Scientist: The binder covers a largely hydrophobic stretch of helices on a bacterial recombinase of the phage RecT family, plus the strands beside it. What holds the two together?

The target: MINDERTKNKFKELLGNKAAGFLTSLLNTTNGNKQLQEAEPQSVLKAGAIAATLDLPIDPNLGFAYVVPYKRKYKDNRGNWQEKNEAQFQLGYKGFIQLAIRTGQYKKN

The starting minibinder, 81 residues long: SRKRLKRKLRKLFKKFYKLMKKLYKKLFGDDDDDDDDEAMLESVERNFRNFVRHYDSGDPDEGVRIAERAVASLERILRRL

Co-folded model of the target and the binder:
Amino acid sequence: MINDERTKNKFKELLGNKAAGFLTSLLNTTNGNKQLQEAEPQSVLKAGAIAATLDLPIDPNLGFAYVVPYKRKYKDNRGNWQEKNEAQFQLGYKGFIQLAIRTGQYKKN
Amino acid sequence: SRKRLKRKLRKLFKKFYKLMKKLYKKLFGDDDDDDDDEAMLESVERNFRNFVRHYDSGDPDEGVRIAERAVASLERILRRL
């Protein structure tokens, strides 16, 4: 799991009191998925921060938002192509609907 | 005017994508890789196709209203960052 203090601090800055709950959800999601366990930790935190900013749960059974594994290709210092495992945020259908529900049209702020 | 409503939906989803790119920039700065943009675009396109399929057989006007509200919600989130 990521140990980058700057990313963790940004996560806390964005979420305030919700940071601990979202971090727990990220850890549970990562621990349940071997491909995510191998993903670059900062990419997992980035994907989680997006979901948290949108205030969407990342439980894949709920369909709001997903943190999915992805293999990213890059060139190293010597010009050779390499791979690394990353996590990506994906917005689910229910997540899109949830954003719509939150408008002032429903008088919910 | 089903074709006009579908075109309006596509425009709204394109705007949603631009707002999501702006969200990434506000959260993580300009350091982000272009590959992150491609993955996000694919996600937005997938949601657009699913959304059209769902509302094309039901109530396209409701689909447009929902998409308009989702865009507005994301705009509100961006203003508070």

Colleague: Its three helices lie against target I50, L54, F96 and L99, while an acidic loop meets target K46 and R72. Every structure and binding change here is a computational prediction, not an observation.

Scientist: Take S43D, F48L and R69G. S43 touches target Q90 and hydrogen-bonds to L91's backbone, F48 has no steady contact, and R69 rests on target A100 and T103. Would this variant bind more poorly?

Colleague: No, it is predicted to bind better and becomes the parent. D43 keeps only Q90, L48 remains unengaged, G69 grazes the target, and binder Y55 gains a hydrogen bond to target Y93. Shedding arginine's bulk may let the helix settle, but no substitution can take sole credit.

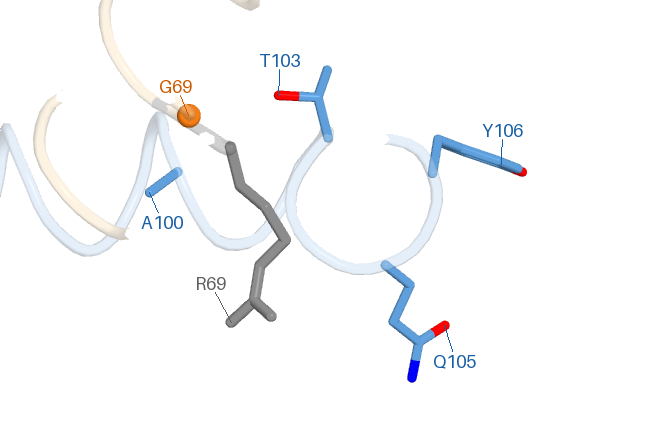
R69G near target A100 and T103, with the old side chain gray, the new one orange and target residues blue. Throughout, dashed lines are the polar contacts of just the one model drawn; the description keeps to bonds found in a majority of the models.

Scientist: M40 has no steady partner. What does M40V do to affinity?

Colleague: Nothing meaningful in the prediction, so the parent stays. V40 forms a backbone hydrogen bond with target F89, but the binder loses contacts with target Q90 and F96, perhaps cancelling the gain.

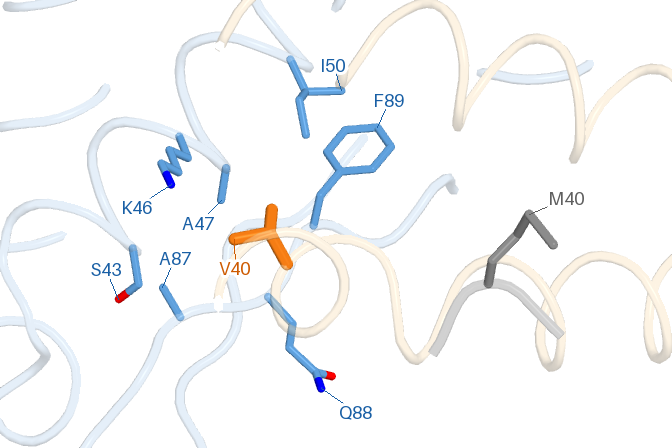
M40V near target Q88 and F89, with the old binder laid onto the new pose.

Scientist: L27 grazes target L14, I50 and T53, S73 sits on L99, and R76 brushes R102 and T103. Summarise the consequence of L27I, S73R and R76M.

Colleague: Reduced predicted binding. I27 meets target L14 and T53, R73 reaches R102, and M76 loses touch. Crowding two arginines together might cost something, though the substitutions aren't separated.

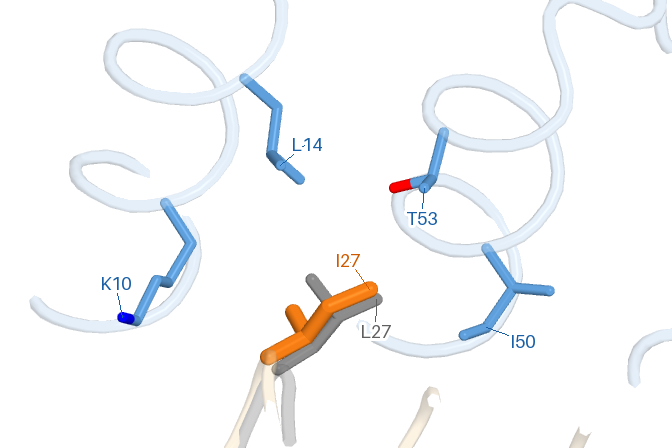
L27I among target K10, L14, I50 and T53.

Scientist: Do L27N, N47H and S73F favour binding? L27 and S73 sit as before; N47 bonds to target L91's backbone and touches F96.

Colleague: They disfavour it in the model. N27 hydrogen-bonds to target K10 and T53, H47 keeps its bond, and F73 extends over R102 and T103. However, binder M20 and I77 leave target L54, so the additions may come at the expense of hydrophobic packing.

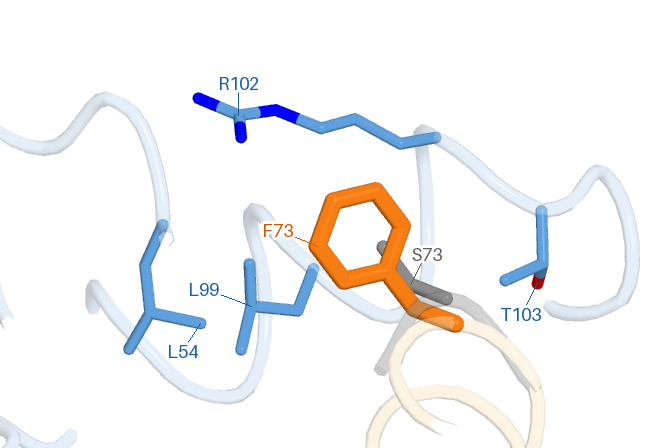
S73F beside target L99, R102 and T103.

Scientist: Suppose we have L23F, F51E and A72V. L23 lies against target I50, F51 against Y93 and F96, and A72 just reaches T103. A poorer binder?

Colleague: Yes, a far poorer one is predicted. F23 adds target T53 and L54, and V72 meets T103, but E51 loses F96. Swapping an aromatic ring for a charge on this greasy patch is my main suspect.

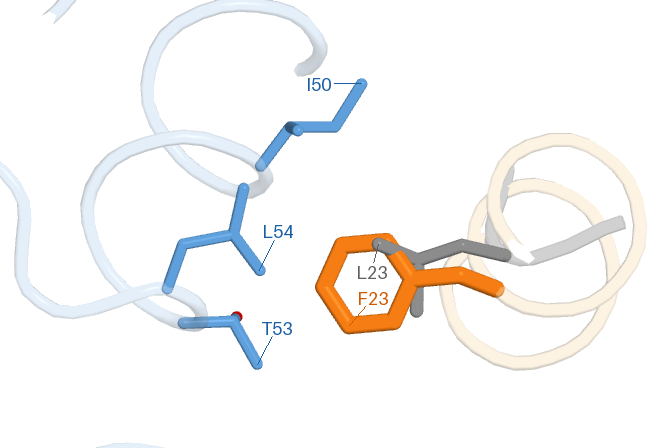
L23F beside target I50, T53 and L54.

Scientist: I66 nestles against target I97 and A100. What does I66Q alone do to affinity?

Colleague: It lowers predicted affinity sharply. Q66 has the same neighbours, while contacts with target L54, Q90 and F96 disappear elsewhere. A polar amide probably gives up water here without finding a compensating partner.

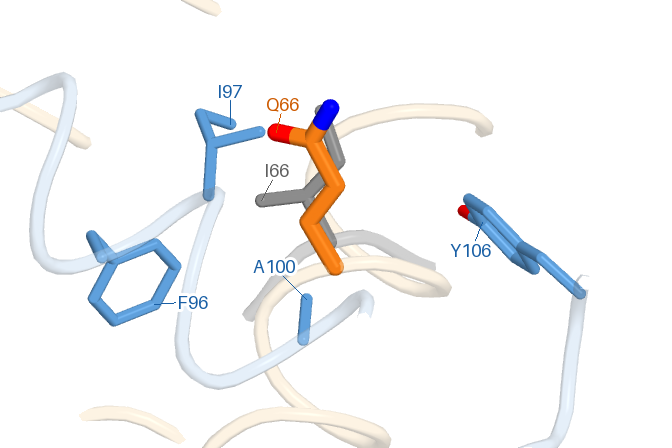
I66Q near target F96, I97, A100 and Y106.

Scientist: Summarise Y55W, I66R and L74I. Y55 hydrogen-bonds to target Y93, I66 sits as before, and L74 skims target L54.

Colleague: Greatly reduced predicted binding, with no reliable placement from which to read contacts. Arginine in that nonpolar site is a plausible cause, though tryptophan also removes Y55's hydroxyl.

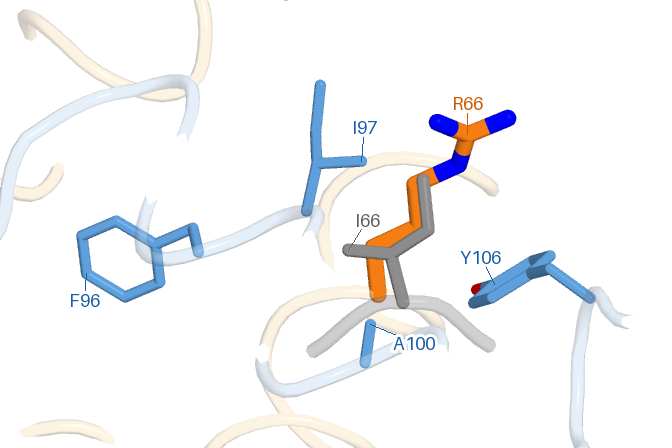
I66R with target F96, I97, A100 and Y106.

Scientist: F13 leans on target F96, L23 on I50, and D36 hardly reaches Q88. Do F13L, L23R and D36Q favour binding?

Colleague: The prediction strongly disfavours them. L13 and R23 lose contact, the binder shifts, and its F16 leaves target L91, F96 and L99. Q36 hydrogen-bonds to target K46, E86 and A87, which apparently cannot replace that hydrophobic packing.

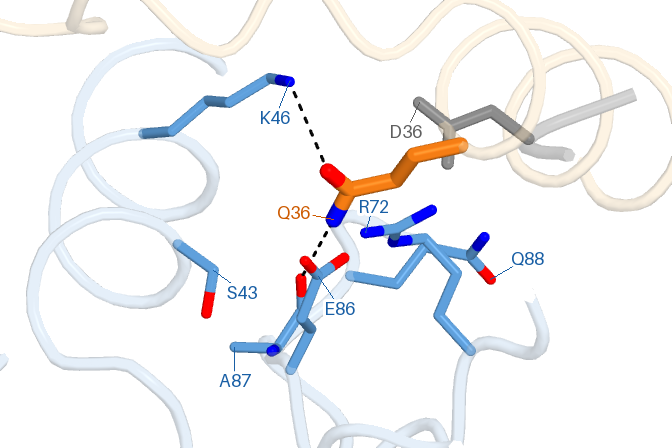
D36Q near target K46, E86 and A87.

Scientist: Consider D35E, A39R and A72E. D35 forms a salt bridge with target R72, A39 touches Y70, and binder A72 brushes target T103. Would binding weaken?

Colleague: No, it is expected to strengthen, and this is the new parent. E35 keeps the bridge, R39 spans target Y70 and Q88, and E72 lies against T103 and Q105. Long polar side chains may suit these edges, adding contact while their charges stay hydrated, though individual contributions are unknown.

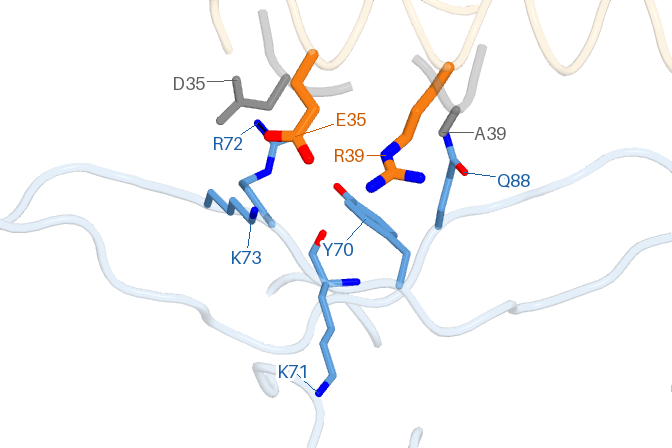
D35E and A39R near target Y70, R72 and Q88.

Scientist: In this parent, L27's backbone bonds to target K10, E35 pairs with R72, and I66 touches F96, I97 and Y106. What do L27N, E35K and I66N do to affinity?

Colleague: Predicted affinity plunges, and no dependable complex emerges. Two hydrophobic side chains turn polar, and lysine would repel target R72; any of these could contribute.

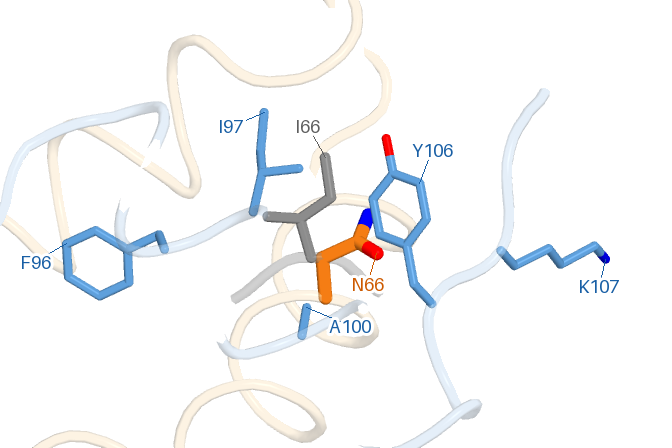
I66N with target F96, I97 and Y106.

Scientist: Summarise F16M, Y17F and L27E. F16 sits among target L91, F96 and L99, Y17 touches F96, and L27 bonds to K10.

Colleague: Much weaker predicted binding, again without a trustworthy arrangement. Losing F16's ring or putting a charge near target I50 could each be responsible.

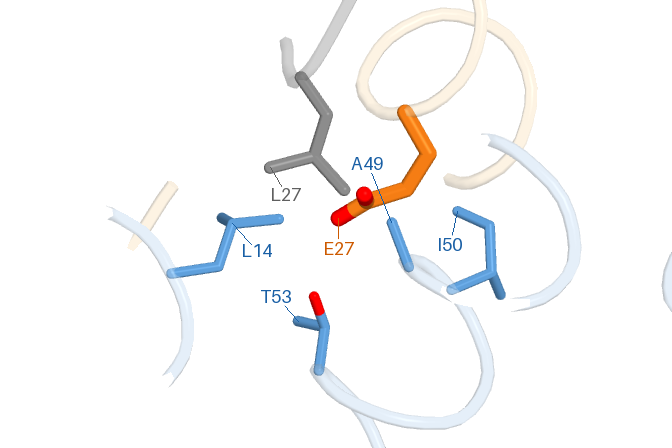
L27E near target L14, I50 and T53, with the variant laid onto the earlier design's pose.

Scientist: Binder K11 has no lasting target contact. Does K11R favour binding or disfavour it?

Colleague: Neither, the model suggests, so the parent remains. R11 is equally unengaged and keeps the charge. A hydrogen bond from binder E35 to target K73's backbone appears, without evident benefit.

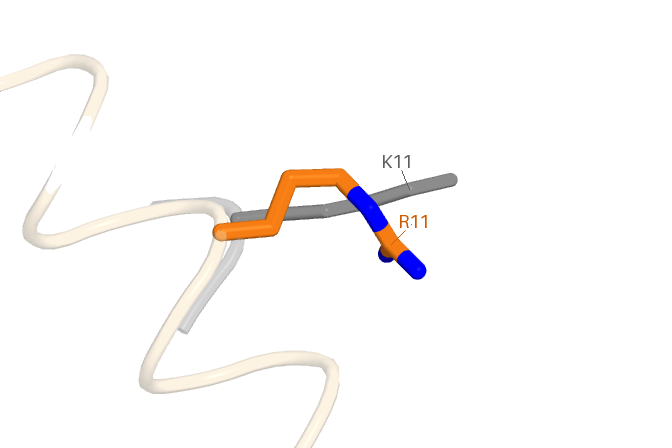
K11R, with no target residue close enough to draw.

Scientist: Suppose S73, resting on target L99, is replaced alone, as S73E. A poorer binder?

Colleague: No, predicted to be about as good, and the parent is unchanged. E73 adds target R102 and T103 while binder R76 loses T103, possibly an even trade.

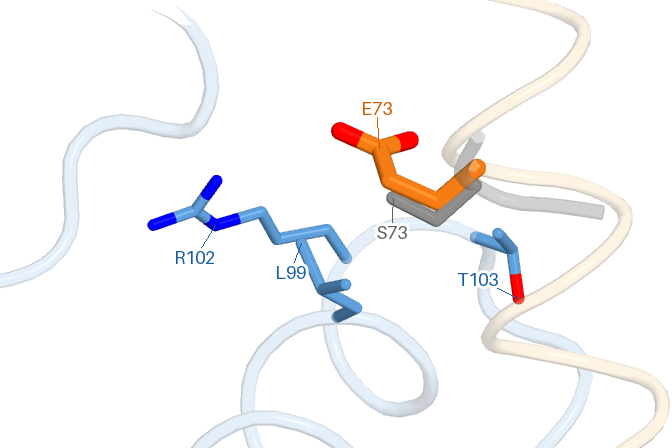
S73E beside target L99, R102 and T103.

Scientist: D33 pairs with target R72, binder R46 grazes Q90, and I66 touches F96, I97 and Y106. What do D33E, R46E and I66H do to affinity?

Colleague: They lower it greatly in the prediction. E33 and E46 find no steady partners, and H66 meets target I97 and A100 but leaves F96 and Y106. That fits position 66 disliking polar groups, although only I66Q isolates the effect.

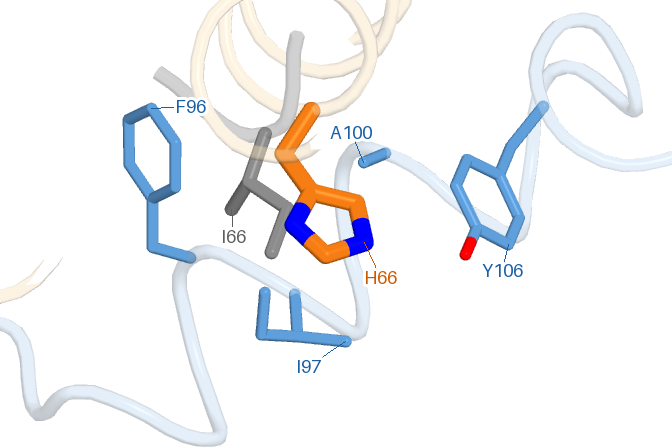
I66H near target F96, I97, A100 and Y106.

Scientist: Summarise L23F, D36N and H54F. L23 touches target I50, D36 now pairs with R72, and binder H54 rests on Y93.

Colleague: Reduced computed binding. F23 again spreads onto target T53 and L54, N36 trades its salt bridge for hydrogen bonds to E86 and A87, and F54 loses Y93. Binder Y17 and N47 also leave target F96, so the losses may outweigh the larger ring's reach.

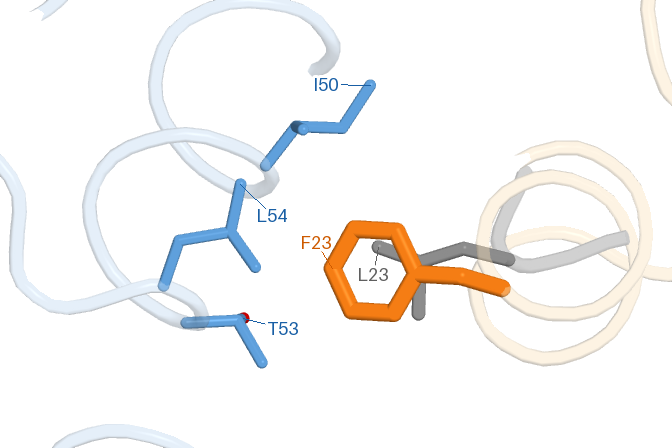
L23F with target I50, T53 and L54.

Scientist: Does D33P favour binding? The aspartate, in the binder's loop, forms a salt bridge with target R72.

Colleague: It favours predicted binding and is carried forward. P33 has no steady contact, but binder Y24 gains a hydrogen bond to target K46, and L27 settles on I50 and T53. Binder F13 and Y17 leave target F96, and M20 leaves F89. Proline may restrain the loop helpfully while other aspartates serve R72; the contacts alone don't settle it.

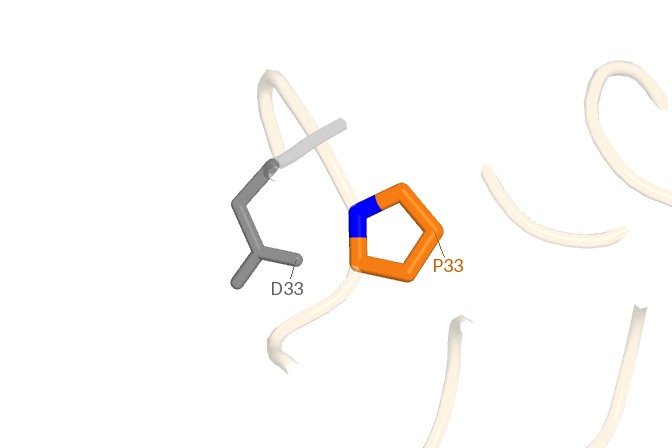
D33P, with the old binder laid onto the new pose and no target residue close enough to draw.

Scientist: Which design is best overall?

Colleague: That one, carrying D33P, D35E, A39R, S43D, F48L, R69G and A72E. It is predicted to bind far better than the start, with a confidently modelled interface.

Its sequence: SRKRLKRKLRKLFKKFYKLMKKLYKKLFGDDDPDEDDERMLEDVERNLRNFVRHYDSGDPDEGVRIAEGAVESLERILRRL

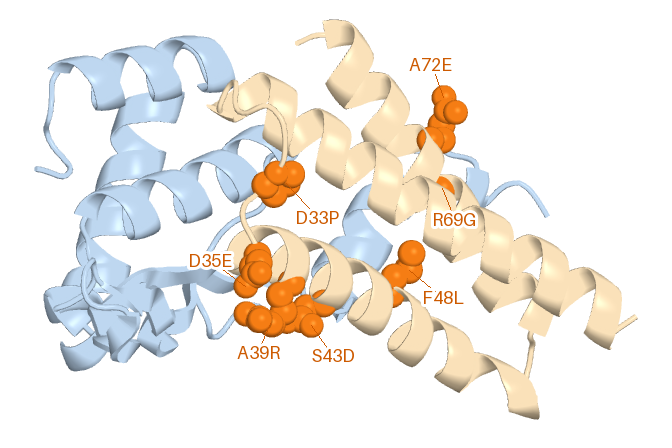
The final complex, with the target pale blue, the binder pale orange and side chains that differ from the start as orange spheres.

Scientist: So what does this target want?

Colleague: The predictions favour a hydrophobic centre: binder F16 and F51 around target F96, supported by V44 and L48, and binder L27 and F28 over target I50. The clearest single-position evidence supports keeping I66, which ends up against target Y106. The case for F16, L27 and F51 rests on contacts and combined substitutions.

At the edges, they favour acidic residues facing positive charges, with binder D34 and D36 at target R72 and D37 at K46. Long polar side chains, binder E72 and R76, suit target T103, and proline suits loop position 33. Avoid polar or charged replacements in the hydrophobic centre, and don't assume that extra contacts raise predicted affinity when existing packing is lost.